Scientist: The target is 8-oxo-dGTP diphosphatase from Thermoactinomycetaceae: MKKITFDQTIREKDISFVVIVCRHSGKWLFCKHKDRNTYESPGGRREENENIWQTAHRELYEESGAIDYDLKMISPYRMDEKCGMLFYADVKKFAVLPDSEIDSVHFFDEIPKELTYPEVQHELVERIKEEIKFDVKGL

The starting minibinder is: GLEELRRQVAALSARVDRLMAARSGEPDADYDRLPNYMPLLPIYGGDPAVVEAVLEVANETVARLEARQ

Predicted structure:
């Protein structure tokens, strides 16, 4: 069972990938990879010379077509030997989905069962649910 | 064409810089989205239709902010 640990002390230089948990119009947004029958959040590896914001913007566009959104950096986390950065996006508008490894984008009222990494994805979504509740109350 | 789009991107970039420099500390969703538009324009690079779509959204957001400056 994969376990993740959120850890604010992780330094940016040690972060090698991003995951963007997304909503649109009150639904959860997930990508379906062309080669899989499972769903996952937009995300991917950091490229050379990117800061983590640049990685998040690039992966969000490449894997969902999003062009207008709120984007919030939530928390770095450890997964096995790697460190990732969790982002939250509330997407307002999409362009045509660019050609990539992503077949299609799907919208769910509830998190789907067919997730690529179910335990990790559920922990990430639960962390975002905490942020959404706080943002509504406090802002 | 492309020369017009490049001119529009440059003009938008200048407006965004001025707005960001003038930003107060108050929460504002339009200000929060402003940094998202410009870093992505090079990523969209080869598709003028996508650049036009981003410019349209960004110009609307910028115009709202300028109107309440």
């Amino acid at each position: 069972m994969k376990k993740i640990t959120f850890d604010q002390t992780i330094r940016e230089k040690d972060i090698s990938f991003v995951v963007i948990v997304c909503r649109h119009s009150g639904k959860w947004l997930f990508c379906k990879h062309k080669d899989r029958n499972t769903y996952e959040s937009p995300g991917g590896r950091r490229e050379e010379n990117e800061n983590i914001w640049q990685t998040a913007h690039r992966e969000l566009y490449e894997e969902s077509g999003a062009i207008d959104y709120d984007l919030k950096m939530i928390s770095p986390y450890r997964m096995d030997e790697k460190c990732g950065m969790l982002f939250y996006a509330d997407v307002k508008k999409f362009a045509v989905l660019p050609d990539s490894e992503i077949d299609s984008v799907h919208f769910f009222d509830e998190i789907p069962k067919e997730l690529t990494y179910p335990e990790v994805q559920h922990e990430l979504v639960e962390r975002i649910k905490e942020e959404i509740k706080f943002d509504v109350k406090g802002l | 064409g492309l020369e017009e789009l490049r001119r529009q991107v440059a003009a938008l970039s200048a407006r965004v810089d001025r707005l960001m420099a003038a930003r107060s500390g108050e929460p504002d969703a339009d200000y929060d989205r402003l940094p998202n538009y410009m870093p992505l324009l090079p990523i969209y690079g080869g598709d003028p239709a996508v650049v036009e779509a981003v410019l349209e959204v960004a110009n609307e957001t910028v115009a709202r902010l300028e109107a309440r400056q």

All structures here are computed, and every statement about binding is a prediction from a modeled interface rather than a measurement.

What happens when the binder's Ala29 goes to Leu and Ala53 to Ile?

Colleague: Predicted binding is far weaker than for the starting design, which remains our reference. Ala29, in the binder's second helix, grazes the target's Asp70, and Ala53, in the third, grazes its Ile67. With both enlarged, the model finds no reliable placement. Crowding is plausible, but either swap could be responsible.

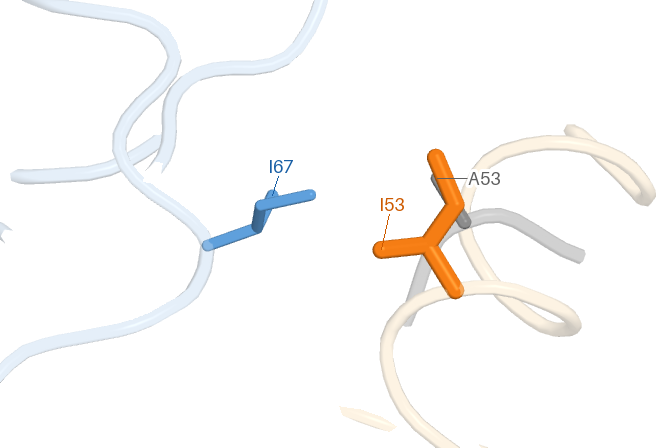
Ala53 to Ile beside the target's Ile67, with the old side chain gray, the new one orange and target residues blue. The close-ups each come from a single predicted structure, whose polar contacts are dashed; the text counts only contacts that most of the models share.

Scientist: And Ala29 to Ser alone?

Colleague: That scores above the reference and replaces it. Serine still only brushes the target's Asp70, though a small polar group may suit that acidic neighbor. The binder's Arg33 trades its salt bridge with Asp70 for packing against the target's Lys92, and the binder's Glu60 pairs with the target's Lys93.

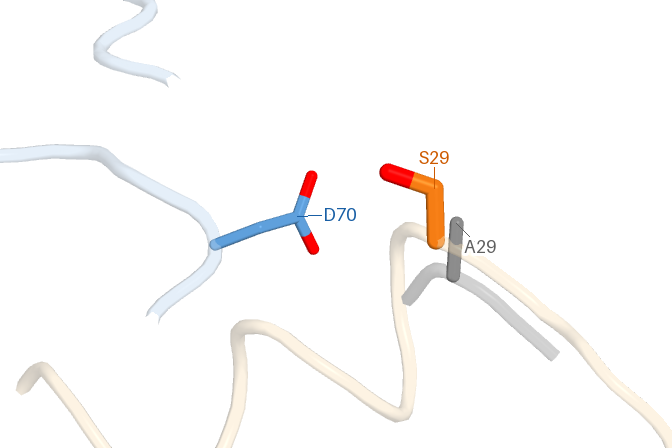
Ala29 to Ser beside the target's Asp70.

Scientist: What about Glu3 to Ala, in the binder's first helix?

Colleague: Predicted binding is essentially unchanged, so the reference stays. Neither side chain makes lasting contact with the target, which probably explains the indifference.

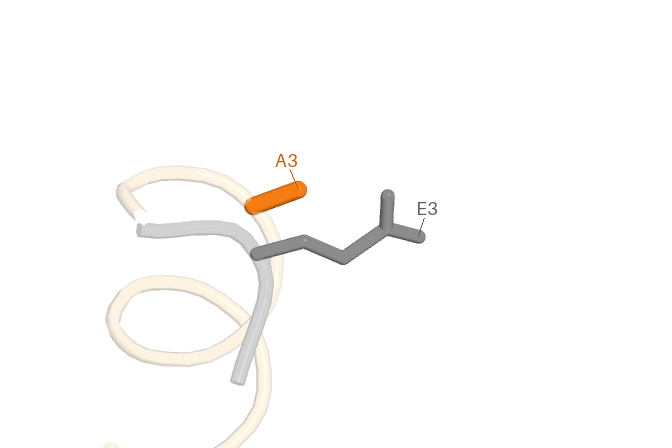
Glu3 to Ala, with no target residue near enough to draw.

Scientist: Suppose the second helix takes Arg33 to Lys and Ile43 to Val.

Colleague: By the model, that design is much less likely to bind. Arg33 lies against the target's Asp68, Tyr69, Asp70 and Lys92. Lysine keeps the salt bridge to Asp68 but loses that packing, and the binder's Tyr37 also lets go of Asp68. Val43 still meets the target's Arg58 and adds its Tyr61. I suspect the loss of arginine's broad, flat end, though the swaps aren't separated.

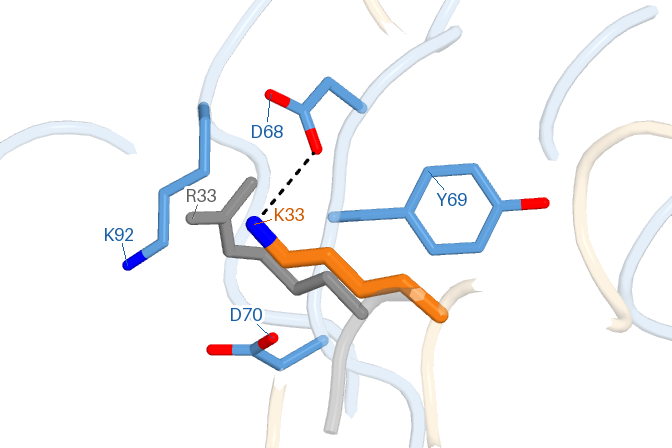
Arg33 to Lys with the target's Asp68, Tyr69, Asp70 and Lys92.

Scientist: How do Asn36 to Tyr and Val57 to Tyr fare in the binder?

Colleague: They score far below the reference. Asn36 sits against the target's His57 and Tyr69 and hydrogen-bonds to the Tyr69 backbone, while the binder's Val57 rests on the target's Asp68. The variant has no dependable bound pose, perhaps because these spots lack room for aromatic rings.

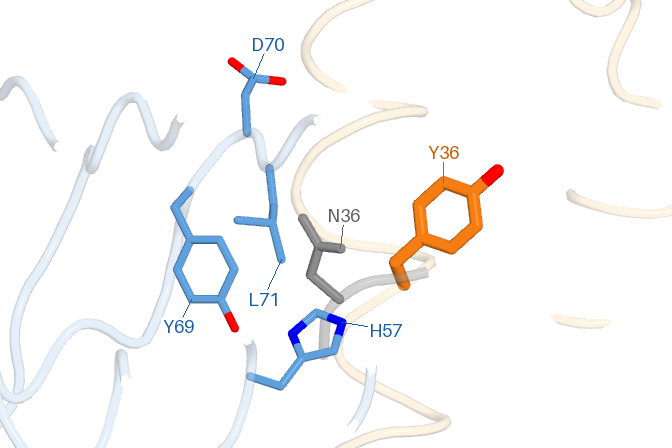
Asn36 to Tyr, laid onto the earlier design's pose, with the target's His57, Tyr69, Asp70 and Leu71.

Scientist: And Asn36 to Tyr with the binder's Pro39 to Gln?

Colleague: Again, predicted binding is far weaker, and the docking is uncertain. Both original residues touch the target's His57. The shared tyrosine is the natural suspect, since it removes the amide that bonds to the target's backbone, but it never appears alone.

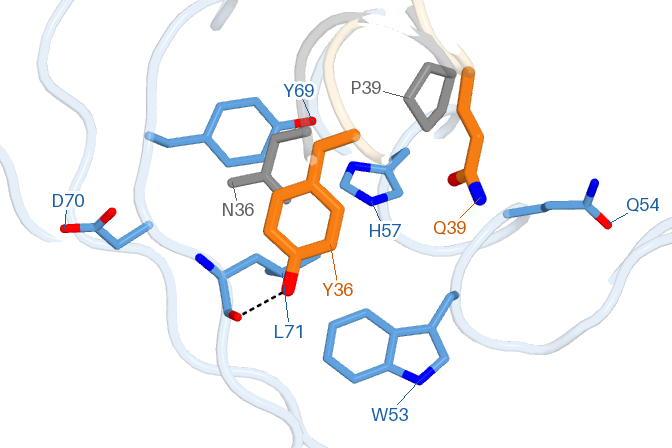
Asn36 to Tyr and Pro39 to Gln, with the target's Trp53, Gln54, His57 and Tyr69 among the residues drawn.

Scientist: What does Val51 to Leu do in the third helix?

Colleague: It makes the design much less likely to bind, by the model, which can no longer place it confidently. Val51 has no persistent target contact, so the contacts don't explain this. Leucine might disturb the binder's own packing.

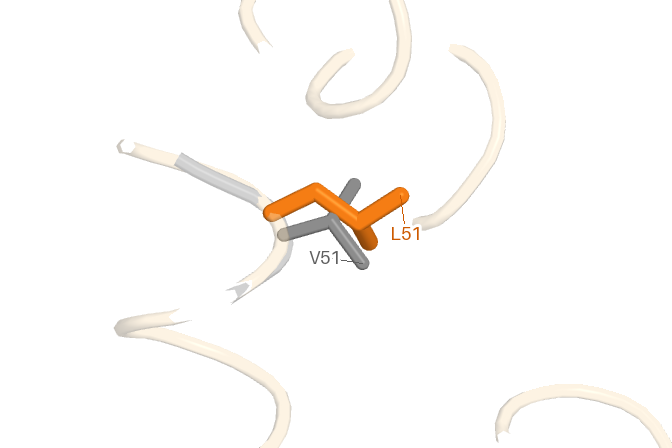
Val51 to Leu, with no target residue close enough to show.

Scientist: What about the binder's Val57 to Ala?

Colleague: It scores below the reference, so it isn't adopted. Alanine still touches the target's Asp68, as valine does. It may simply cover less surface in this setting.

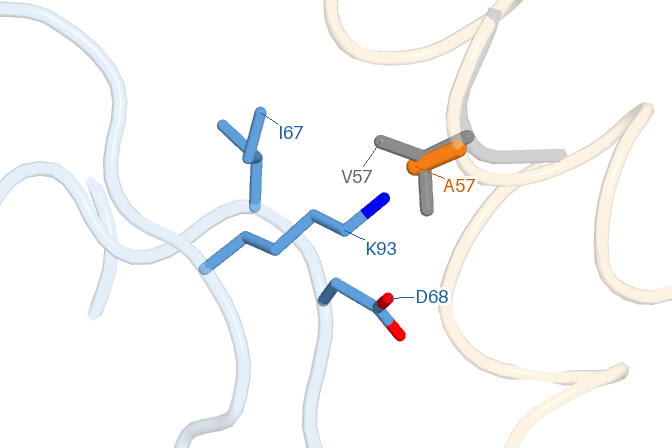
Val57 to Ala with the target's Ile67, Asp68 and Lys93.

Scientist: Take Asp32 to Glu with Tyr44 to Pro, both in the second helix.

Colleague: Predicted binding is far weaker, and no trustworthy pose emerges. Asp32 sits near the target's Asp70, and glutamate keeps that like charge. Tyr44 leans on the target's Tyr61. Proline lacks a backbone hydrogen-bond donor and could distort the helix, although either swap may contribute.

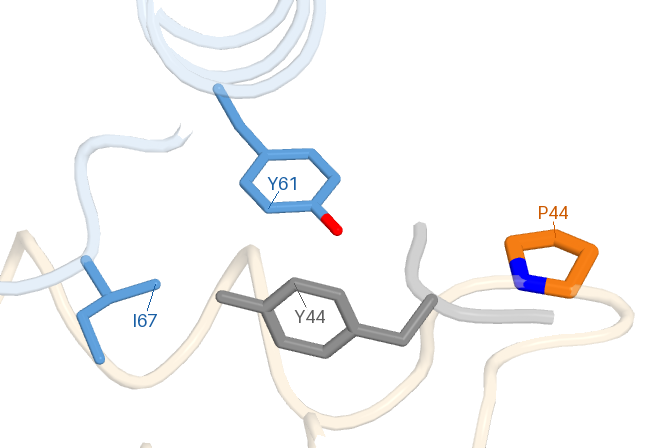
Tyr44 to Pro, laid onto the earlier design's pose, with the target's Tyr61 and Ile67.

Scientist: What if the binder's Val57 to Ala comes with Pro39 to Ala?

Colleague: Predicted binding is stronger, and this becomes the reference with both swaps. Ala39 keeps the contact with the target's His57, and Ala57 the one with its Asp68. The binder's Ser29 now hydrogen-bonds to the target's Asp70, and Tyr44 to its Glu62. Since Val57 to Ala alone scores lower, the gain seems to depend on replacing Pro39, perhaps by letting the helix settle.

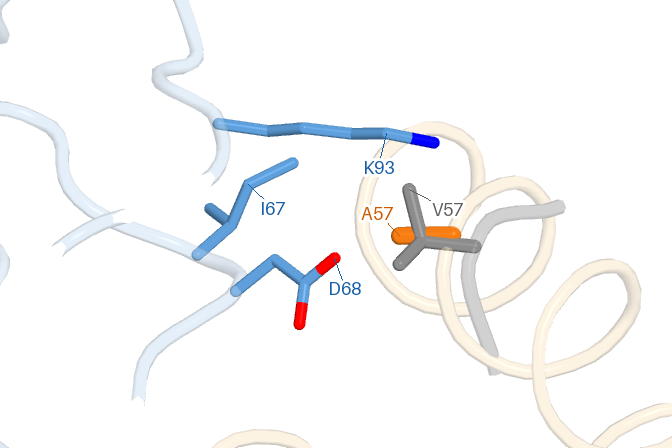
Val57 to Ala beside the target's Ile67, Asp68 and Lys93.

Scientist: How about the binder's Arg33 to Tyr?

Colleague: That falls far below the reference, with no convincing placement. Tyrosine cannot replace the salt bridge to the target's Asp68, and its ring may fit poorly along Tyr69, Asp70 and Lys92. Taken with the lysine design, this suggests both arginine's charge and its shape matter.

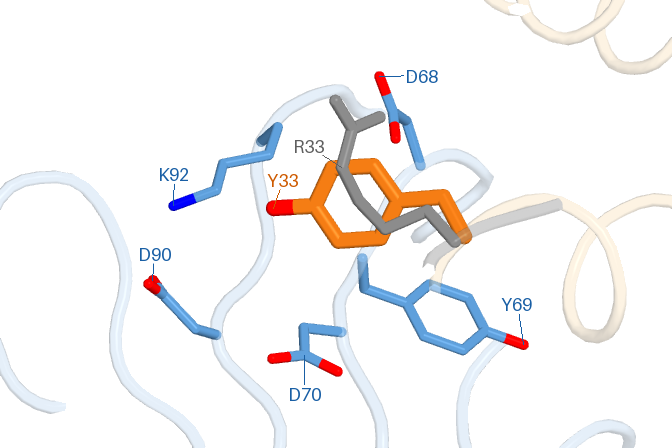
Arg33 to Tyr with the target's Asp68, Tyr69, Asp70, Asp90 and Lys92.

Scientist: And Gly45 to Ala plus Val54 to Ile in the binder?

Colleague: This design is more likely to bind, by the model, and takes over as the reference. Position 45, in the second helix, stays clear of the target, but alanine generally steadies helices. Ile54, in the third, keeps valine's contact with the target's Ile67 and offers more hydrophobic surface. Either could help, and the gain comes despite the binder's Tyr44 losing its bond to the target's Glu62.

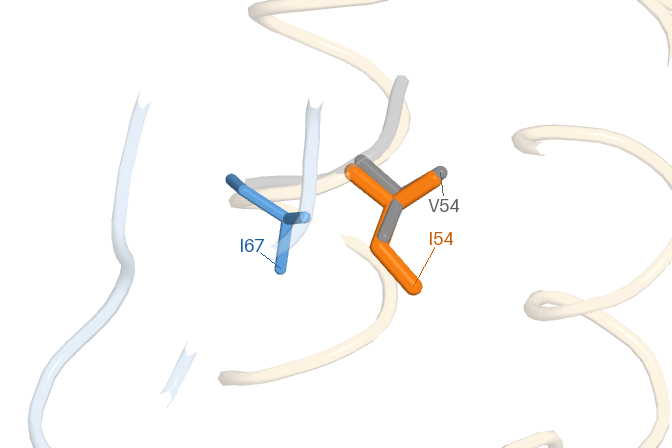
Val54 to Ile against the target's Ile67.

Scientist: What happens with the binder's Tyr37 to Leu?

Colleague: Predicted binding is much weaker, and the pose becomes unreliable. Tyr37 both lies against the target's Asp68 and hydrogen-bonds to it. Leucine has no polar group to offer that carboxylate, which likely explains the drop.

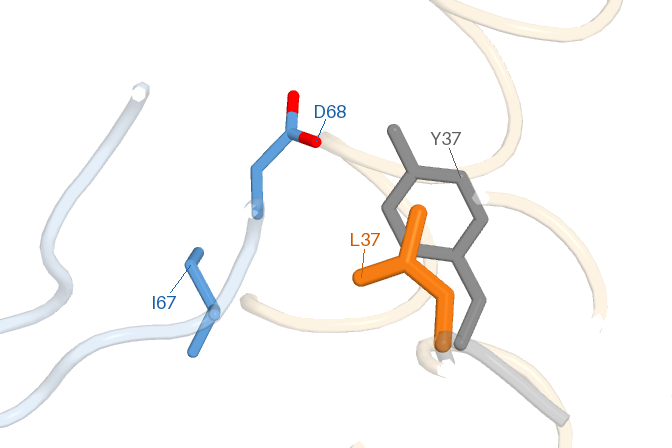
Tyr37 to Leu near the target's Ile67 and Asp68.

Scientist: And Leu40 to Pro, in the same helix?

Colleague: It scores far below the reference. Leu40 nestles among the target's His57, Ile67 and Tyr69, whereas proline reaches only His57. The binder's Ala57 also loses touch with the target's Asp68. Proline probably leaves a hydrophobic patch uncovered and may bend the helix too.

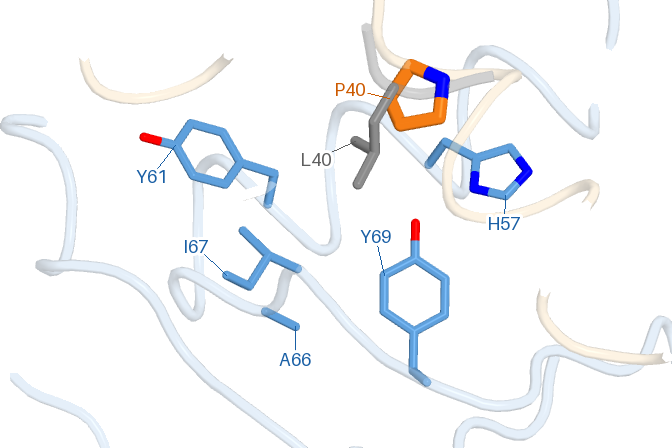
Leu40 to Pro with the target's His57, Tyr61, Ala66, Ile67 and Tyr69.

Scientist: What about the binder's Tyr44 to Ala?

Colleague: Predicted binding is stronger, making this the new reference. Tyr44 rests on the target's Tyr61 and hydrogen-bonds to the backbone of its Arg58, while alanine only skims Tyr61. But the binder's Leu40 shifts from the target's His57 to Tyr61, and Ile43 gains contact with both. Removing the ring seems to let these neighbors settle in, and alanine, unlike proline, suits a helix.

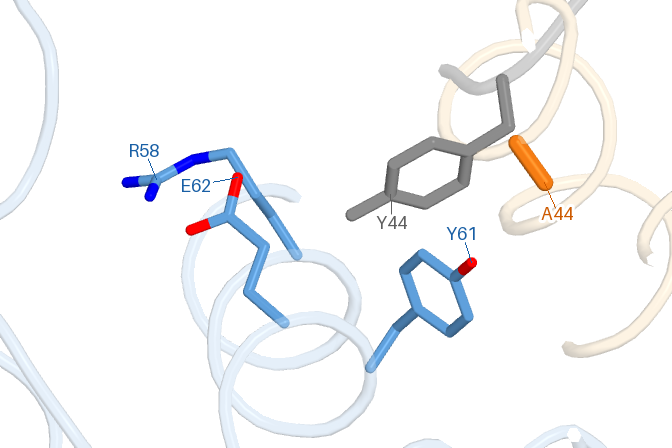
Tyr44 to Ala with the target's Arg58, Tyr61 and Glu62.

Scientist: Suppose the binder takes Asp32 to Val and Ala53 to Ser.

Colleague: By the model, it is less likely to bind, so the reference holds. Val32 removes the like charge near the target's Asp70, and the binder's Arg33 regains its salt bridge there, so the charges don't explain the decline. Ser53, like alanine, just grazes the target's Ile67. A hydroxyl may suit that greasy neighbor poorly, or valine may suit the helix poorly.

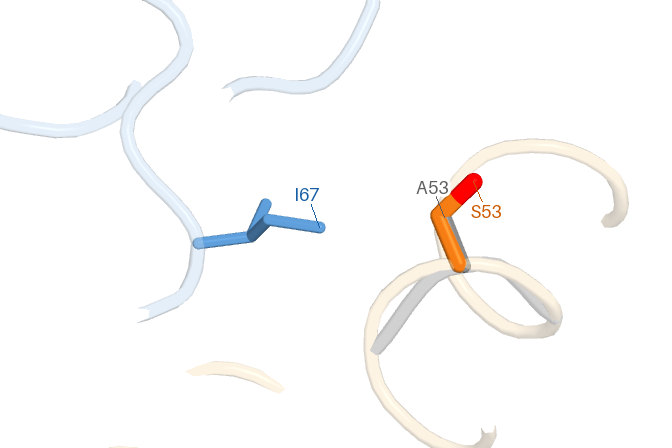
Ala53 to Ser beside the target's Ile67.

Scientist: How do the binder's Asn36 to Met and Ala57 to Glu compare?

Colleague: They score below the reference, and neither is kept. Met36 touches the target's His57, Asp68 and Tyr69 but loses the backbone hydrogen bond. Glu57 forms a salt bridge with the target's Lys93, yet brings negative charge beside its Asp68. The binder's Ser29 loses its bond to the target's Asp70, and Arg33 gives up packing on Tyr69 and Asp70 while bridging to the latter. The new salt bridges apparently don't repay the losses.

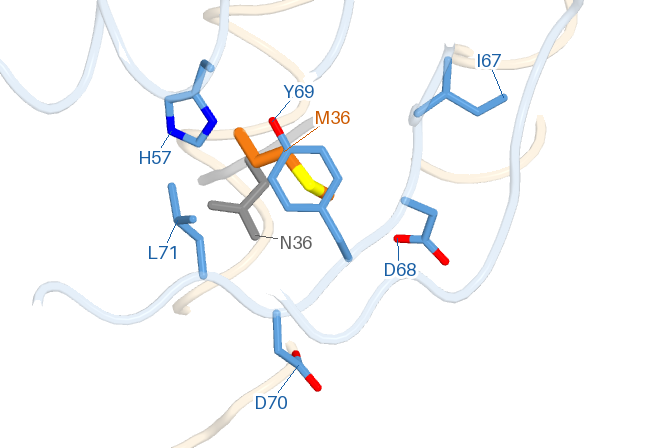
Asn36 to Met with the target's His57, Ile67, Asp68, Tyr69, Asp70 and Leu71.

Scientist: Which design is best overall?

Colleague: The reference that takes Tyr44 to Ala, and also carries Ala29 to Ser, Pro39 to Ala, Gly45 to Ala, Val54 to Ile and Val57 to Ala. Its predicted binding is far stronger than the starting design's, and its modeled interface is confident. The sequence is: GLEELRRQVAALSARVDRLMAARSGEPDSDYDRLPNYMALLPIAAGDPAVVEAILEAANETVARLEARQ

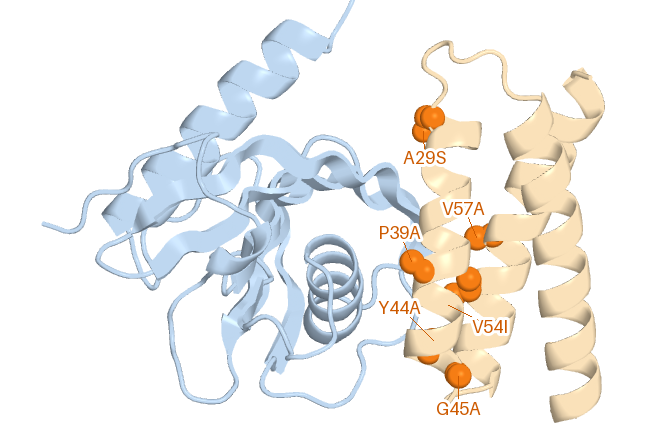
The whole final complex, with the target pale blue, the binder pale orange and side chains that differ from the start as orange spheres.

Scientist: So what does this target want from a binder?

Colleague: The predictions favor polar partners along the target's strand from Asp68 to Asp70. The binder's Arg33 and Tyr37 hold Asp68, Asn36 bonds to the Tyr69 backbone, and Ser29 bonds to Asp70. Beside these, they favor aliphatic side chains: the binder's Leu40, Ile43, Val50 and Ile54 together cover the target's His57, Arg58, Tyr61, Ile67, Tyr69 and Ala95. Alanine suits binder positions 39 and 44, and is accepted at 57 alongside Ala39.

They disfavor replacing the binder's Arg33 or Tyr37, putting proline at 40, or exchanging Val51 for leucine. Judging less certainly from paired swaps, also avoid proline at 44, bulk at 29, 36, 53 and 57, and extra salt bridges that cost packing or hydrogen bonds.